# Fitting an antibody to the loops of a tRNA-binding domain

An arginine in a target loop meets both chains of the starting antibody, pairing with an acid from each and resting against a tryptophan. The target is the tRNA-binding domain of the phenylalanine--tRNA ligase beta subunit from Dehalococcoides mccartyi, and the binder is an antibody Fv.

Target sequence: KDKWPNVYVGQIMEVNRHPNADRLVLVKVDWGQGQETVVTGAPNCKAGDKVVFARTGAVLIDGHNGKEMVLKPAVLRGVESCGMVCSERELGLSDEHEGILILPADAPVGMLAS

Starting design: VH: EVQLVESGGGLVQPGGSLRLSCAASGFTVSNHFMHWVRQAPGKGLEWVGWIRADNGNKDYADSVKGRFTISADTSKNTAYLQMNSLRAEDTAVYYCARESGELAYWGQGTLVTVSS VL: DIQMTQSPSSLSASVGDRVTITCRASQDILYYLAWYQQKPGKAPKLLISSADRLQSGVPSRFSGSGSGTDFTLTISSLQPEDFATYYCQQDLSRPWTFGQGTKVEIK

The two are predicted to dock like this:
């Protein structure tokens, strides 16, 4: 089921402080066919966790207006973000968006999320 | 309780200098981004600059770059705004603020008047 | 620089009225938008972060919405203590910029 093309199971490889913001982190995500750096304000990003990674071009629900959006690269306080680690709100699963969705440890990196 | 208290404002002539202090309590400045924001009388808010106190990195609005310097003294838990080559348009209430994602904590402000 | 334009510049309303203030960014700021309330002689107070997240201790009559370039602050039932000037601010990219303010007066 291709409900979310360009949305994959990924694994967080490292989490670093953002150089220009105190509540943003730089999250390196292995999505199976490569790695991308995502800028996020989510408080629960931890290396090793399995996550829902959306590549640029993915169509998601904008958690702030409820409309479909196409994910684009963005520069967030001077650092480029190429992708998103999704919360339940962006996936249309709930209104929860304080943190990202953490998948079971055995989730297969690189599979399309569905 | 987080508190920020600005001091050092006053009357100064154009071309003069003034140093503002922002004394912090309830948190350690070295762990945070400290900002200065100003508001000319009857006008809106204007961001002046910030310092990342743990490494001393800083940045400024173009309107003050080269004239103002932000610093922090972690042993005194205090941020500073050194203002040089002051101009009439620098007249404002100056606030310090601590970043917590957004500017969540503000001091009461200190008035700087630049006038002959 | 990202310009933030608020509308209206001022308004008068009665206690109990629904008040809506808009903020438009000159370019896409995603949801990196905050709302502040400032009463005369006081420092600004953060009301809303991330476009729609209500800060702790802020009455539930305040709400925020929007994403991209168009944002709204709503006061569902205006109270006398809501007399103030309201500012939006983008914090996506430097310089951080504020809207010019909306003054809300109680009739």
């Amino acid at each position: 089921k291709d409900k979310w093309p360009n949305v994959y199971v990924g694994q967080i490889m490292e989490v670093n402080r953002h150089p220009n913001a105190d509540r943003l982190v730089l999250v390196k995500v292995d999505w199976g066919q490569g790695q991308e750096t995502v800028v996020t304000g989510a408080p629960n990003c931890k290396a090793g966790d399995k996550v829902v990674f959306a590549r640029t071009g993915a169509v998601l629900i904008d958690g702030h207006n409820g409309k479909e959006m196409v994910l684009k690269p963005a520069v967030l306080r001077g650092v480029e973000s190429c992708g998103m680690v999704c919360s339940e709100r962006e996936l249309g699963l709930s209104d929860e968006h304080e943190g990202i969705l953490i998948l079971p440890a055995d989730a297969p990196v690189g599979m399309l999320a569905s | 309780e987080v508190q920020l208290v600005e001091s050092g404002g006053g009357l100064v002539q154009p071309g003069g200098s003034l140093r503002l202090s922002c004394a912090a309590s309830g948190f350690t400045v070295s762990n945070h981004f400290m900002h200065w924001v100003r508001q000319a009388p009857g006008k809106g808010l204007e961001w002046v600059g910030w310092i990342r106190a743990d490494n001393g990195n800083k940045d400024y609005a173009d309107s003050v770059k080269g004239r103002f310097t932000i610093s922090a003294d972690t042993s005194k838990n205090t941020a500073y705004l050194q203002m040089n080559s002051l101009r009439a348009e620098d007249t404002a209430v100056y606030y310090c603020a601590r970043e917590s994602g957004e500017l969540a904590y503000w001091g009461q402000g200190t008035l700087v008047t630049v006038s002959s | 620089d990202i310009q933030m334009t608020q509308s209206p510049s001022s308004l008068s309303a009665s206690v109990g009225d629904r008040v809506t203030i808009t903020c438009r960014a000159s370019q896409d700021i995603l949801y990196y938008l905050a709302w502040y309330q400032q009463k005369p002689g006081k420092a600004p107070k953060l009301l809303i972060s991330s476009a729609d997240r209500l800060q702790s201790g802020v009455p539930s009559r305040f709400s925020g919405s929007g994403s991209g370039t168009d944002f709204t602050l709503t006061i569902s039932s205006l109270q006398p203590e809501d007399f103030a000037t309201y500012y939006c601010q983008q914090d996506l990219s430097r310089p951080w910029t504020f809207g010019q303010g909306t003054k809300v007066e109680i009739k």

That arginine is R77. Target residues have no prefix, while H: and L: mark the binder's heavy and light chains, each numbered sequentially. Every structure and change in binding here comes from computation, not measurement. Each candidate is built on and compared with the reference, the best design so far.

## Candidate 1: H:E99G

In CDR-H3, H:E99 forms a salt bridge with R77, lies against D22 and hydrogen-bonds to its backbone. Carrying H:E99G, the binder forms a weaker predicted interaction than the reference does. No reliable pose emerges, but glycine cannot supply those side-chain contacts, which likely outweigh any repulsion from D22.

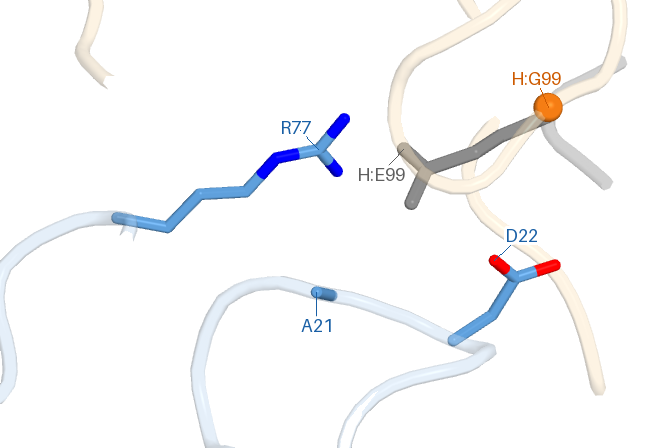
H:E99G overlaid on the reference pose near A21, D22 and R77, with the old residue gray, the new orange and the target blue. These views use one predicted model apiece and draw its polar contacts as dashes; some don't hold up in repeat predictions, and the text doesn't count them.

## Candidate 2: H:S100D

Neighboring H:S100 hydrogen-bonds to R23. The H:S100D variant should bind more tightly than the reference. Aspartate makes a salt bridge with R23, and H:R52 gains a hydrogen bond to the H18 backbone. The charge pair apparently repays the cost of placing another acid near D22. This becomes the reference.

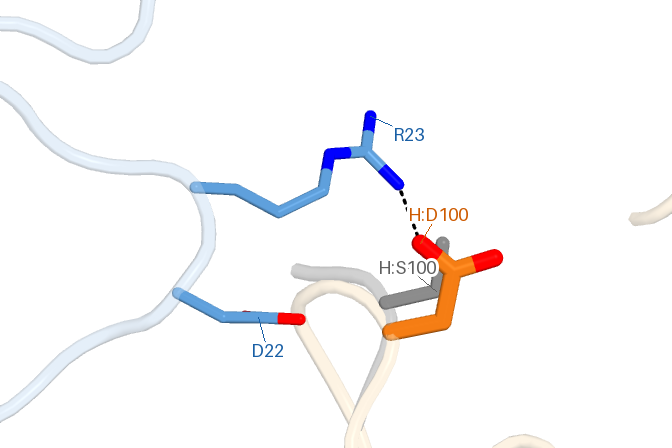
H:S100D beside D22 and R23.

## Candidate 3: H:F33H, H:D100E, L:D91W

H:F33 in CDR-H1 rests on N20, A21 and D22, H:D100 pairs with R23, and L:D91 in CDR-L3 pairs with R77. The computed binding call for these swaps is a large loss. The pose is uncertain. Replacing an acidic partner of R77 with a bulky ring is a plausible cause, though no swap is isolated.

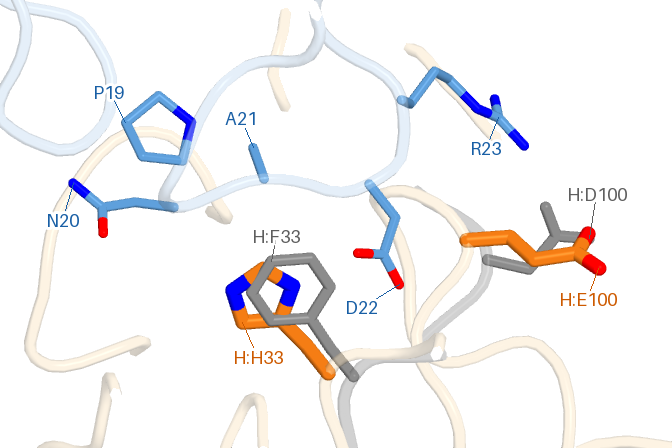
H:F33H and H:D100E beside the target loop from P19 to R23.

## Candidate 4: H:F33W, L:L30G, L:S50Y

H:F33 covers N20 through D22, while L:L30 only grazes A74 and L76, and L:S50 grazes H64. In this variant, the binder's predicted hold is much weaker. Larger rings may crowd the interface, or glycine may loosen CDR-L1, but without a dependable structure the cause stays open.

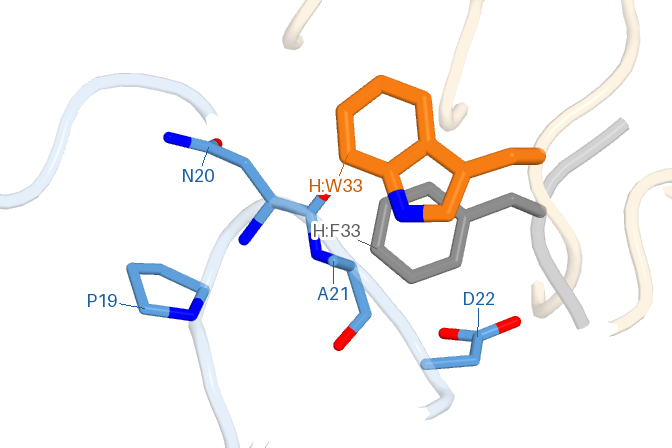
H:F33W with P19, N20, A21 and D22.

## Candidate 5: H:D100L, L:Y31F, L:D52S

H:D100 pairs with R23, L:Y31 leans on H64, and L:D52 hardly reaches that histidine. The binder with these swaps is expected to underperform the reference by a wide margin. Its placement is unresolved. Leucine cannot keep the R23 salt bridge, which may account for part of the loss.

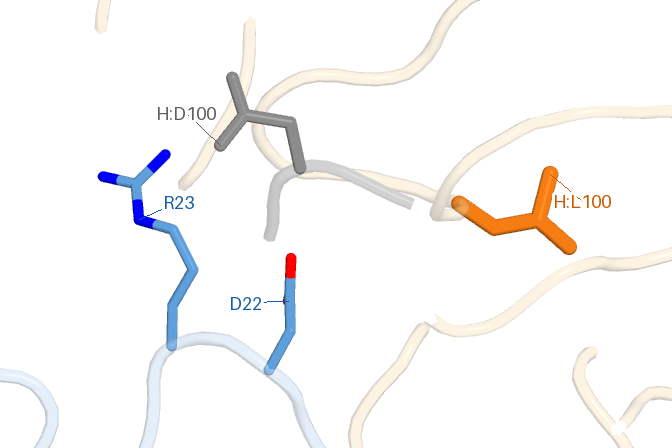
H:D100L overlaid on the reference pose near D22 and R23.

## Candidate 6: H:E99R, L:D52Q, L:L92D

H:E99 pairs with R77, L:D52 skims H64, and L:L92 contacts L76 while bonding backbone to backbone with R77. The predicted outcome, relative to the reference, is a large loss. No trustworthy pose results. Arginine facing R77 could repel it, and aspartate is probably a poor neighbor for nonpolar L76.

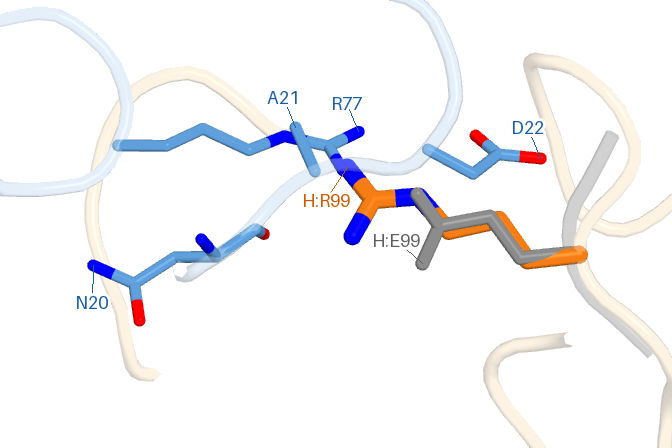
H:E99R overlaid on the reference pose near N20, A21, D22 and R77.

## Candidate 7: L:W96F

L:W96 in CDR-L3 lies against R77. Carrying L:W96F, the binder forms a modelled interaction that roughly matches that of the reference. Phenylalanine still meets R77, suggesting that a smaller ring suffices. Elsewhere, R77 loses some contact with H:G101 and L:D91, while H:N57 gains a hydrogen bond to N20. The reference stays.

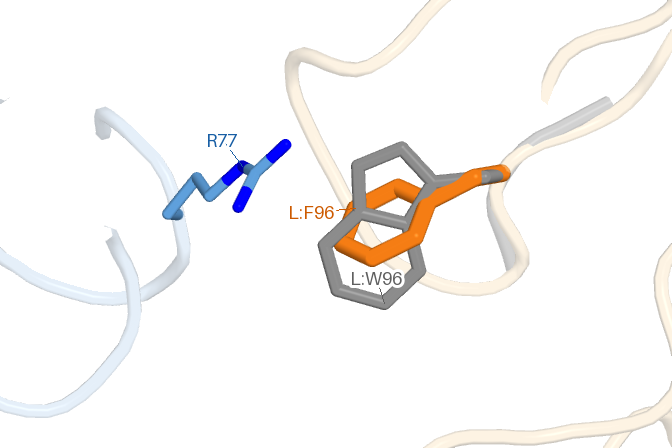
L:W96F beside R77.

## Candidate 8: L:L92I

L:L92 touches L76 with its side chain and R77 with its backbone. The L:L92I variant should bind about as well as the reference. Isoleucine keeps both contacts, probably because it is similarly sized and nonpolar. L:Y32 now also reaches L24, without evident benefit, and the reference stays.

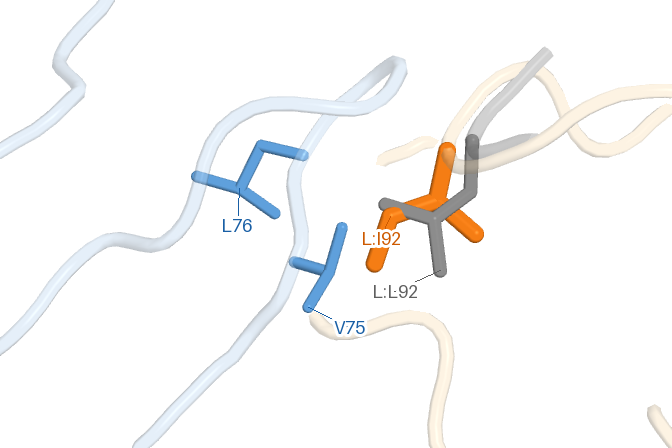
L:L92I beside V75 and L76.

## Candidate 9: H:F33G, L:L92I, L:W96F

H:F33 sits against N20 through D22, L:L92 against L76, and L:W96 against R77. The computed binding call for this combination is a gain.

The new light-chain residues keep those contacts. H:G33 hydrogen-bonds to D22 through its backbone, and further bonds join H:H32 to D22, the H:N31 backbone to R17, and H:N55 to the P19 backbone. H:G101 loses its bond to D22. Since each light-chain swap is neutral alone, glycine is the likeliest contributor, perhaps letting CDR-H1 settle closer, though the swaps may cooperate. All three enter the new reference.

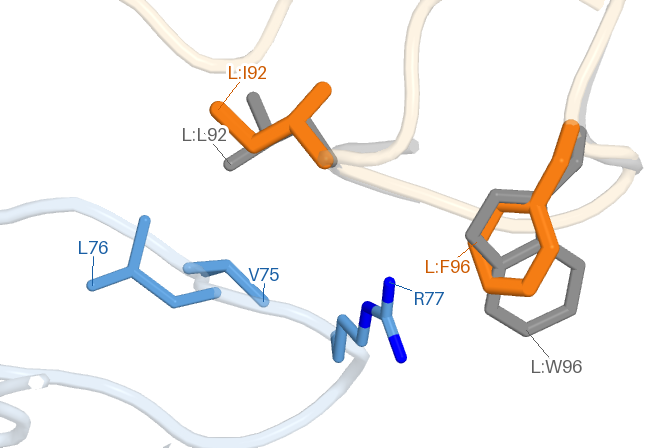
L:L92I and L:W96F with V75, L76 and R77.

## Candidate 10: H:H32Y, L:Y31T, L:Y32L

H:H32 hydrogen-bonds to D22, while L:Y31 and L:Y32 rest on H64 and L76, respectively. In this variant, the predicted hold is far weaker. The smaller light-chain residues keep their partners, but H:Y32 scarcely reaches D22, and bonds from H:N31, H:G33 and H:R52 disappear. A disturbed CDR-H1 may be responsible, although the other swaps could contribute.

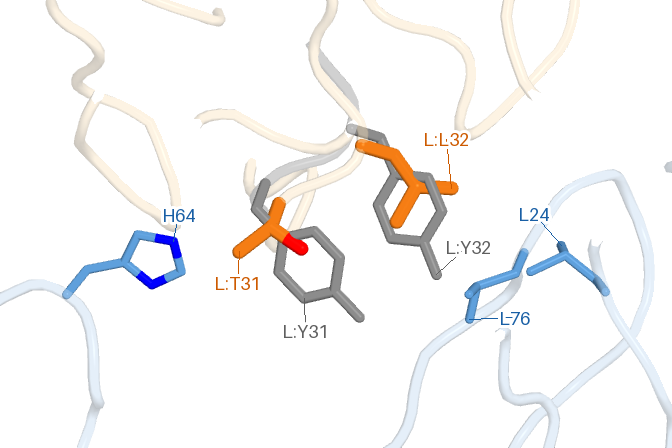
L:Y31T and L:Y32L with L24, H64 and L76.

## Candidate 11: H:W50L

H:W50 in CDR-H2 presses against N20. The binder with H:W50L is predicted to underperform the reference. Leucine makes no lasting target contact, and H:R52 shifts from H18 toward N20, A21 and D22. Even its new salt bridge with D22 apparently cannot make up for the broad ring.

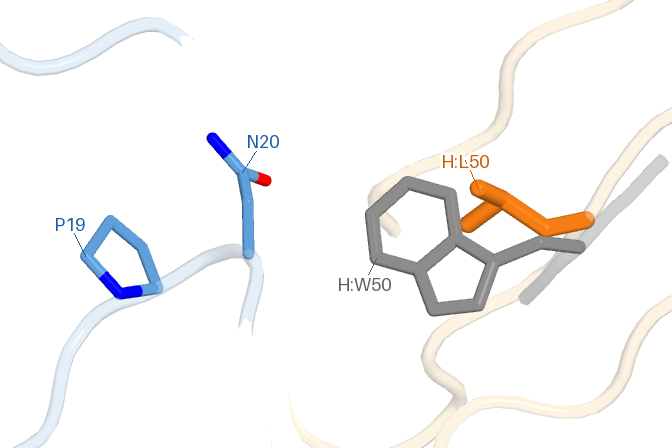
H:W50L near P19 and N20.

## Candidate 12: H:H32Y, H:W50Y, L:S50N

H:H32 bonds to D22, H:W50 contacts N20, and L:S50 brushes H64. Against the reference, the modelled outcome is a loss. Each new side chain only grazes its partner, and the H:N31 and H:G33 backbone bonds vanish again. Both candidates containing H:H32Y thus suggest a role for histidine, without isolating it.

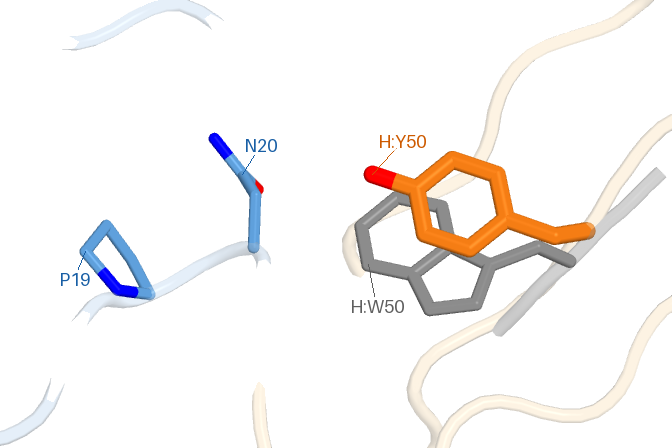
H:W50Y near P19 and N20.

## Candidate 13: H:D54T, H:N57D, L:Y32W

In CDR-H2, H:D54 forms a salt bridge with R17, and H:N57 hydrogen-bonds to N20 and the P19 backbone. L:Y32 contacts L76. Carrying these swaps, the binder forms a much weaker predicted interaction than the reference does. The pose is unreliable, but a lost charge pair, a lost amide hydrogen-bond donor and added bulk could each matter.

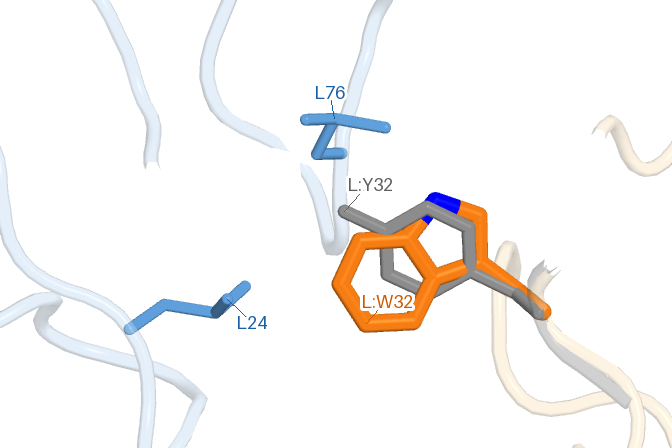
L:Y32W overlaid on the reference pose near L24 and L76.

## Candidate 14: L:Y32S

L:Y32 in CDR-L1 lays its ring against L76. The L:Y32S variant should bind about as well as the reference. Serine has no persistent target contact, and the H:N31 bond to R17 also goes, so both interactions seem dispensable here. The swap is not carried forward.

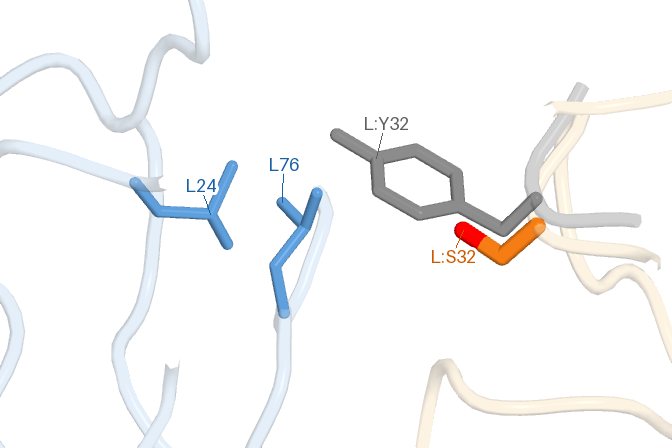
L:Y32S near L24 and L76.

## Candidate 15: L:P95H

L:P95 in CDR-L3 makes no stable target contact. The computed binding call for L:P95H is a gain. Histidine makes none either, but neighboring L:R94 now settles against N20, R77 and G78. Replacing rigid proline may let the loop reposition that arginine. This becomes the reference.

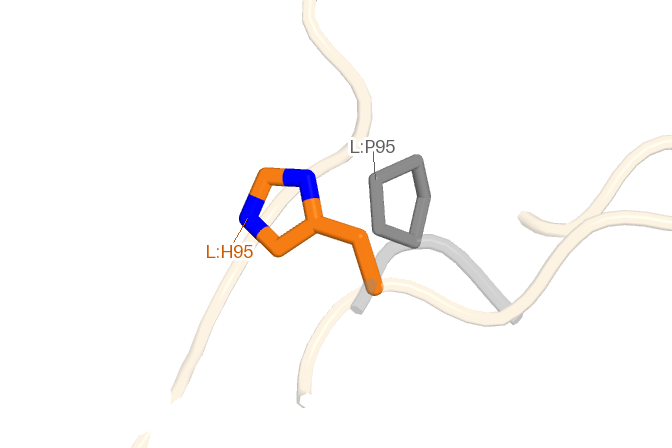
L:P95H, with no target residue close enough to draw.

## The resulting design

Candidate 15 is the overall best, with far stronger predicted binding than the start and a confidently modelled interface. It carries H:F33G, H:S100D, L:L92I, L:P95H and L:W96F.

Final design: VH: EVQLVESGGGLVQPGGSLRLSCAASGFTVSNHGMHWVRQAPGKGLEWVGWIRADNGNKDYADSVKGRFTISADTSKNTAYLQMNSLRAEDTAVYYCAREDGELAYWGQGTLVTVSS VL: DIQMTQSPSSLSASVGDRVTITCRASQDILYYLAWYQQKPGKAPKLLISSADRLQSGVPSRFSGSGSGTDFTLTISSLQPEDFATYYCQQDISRHFTFGQGTKVEIK

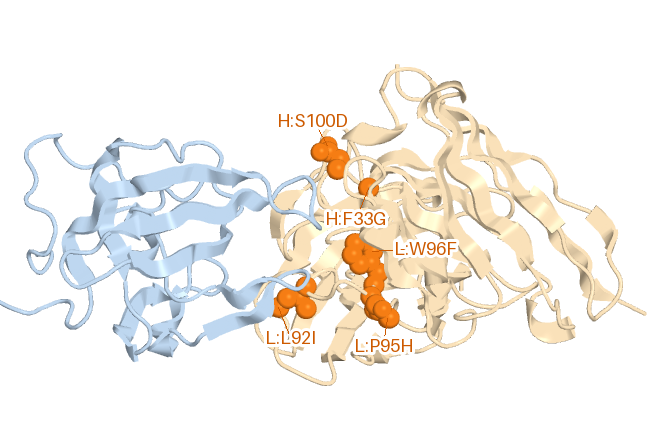
The final complex, with the target pale blue, the binder pale orange and the side chains that differ from the start as orange spheres.

## What this target wants

The predictions favor acids facing the target's arginines: H:E99 and L:D91 at R77, H:D100 at R23, and H:D54 at R17. Single swaps support H:E99 and H:D100, while the other two rest on contacts and combined swaps.

Along P19 through D22, they favor a broad ring at H:W50 and, less certainly, glycine at H:33 with hydrogen-bonding side chains at H:H32 and H:N57. Near L76 and R77, leucine or isoleucine serves at L:92, and tryptophan or phenylalanine at L:96. Histidine is preferred to proline at L:95, while L:32 need not be aromatic.

They disfavor stripping away the acidic partners or shrinking H:W50. Combined swaps also counsel caution about tyrosine at H:32, extra bulk at H:33, an acid beside L76, and a positive charge at H:99.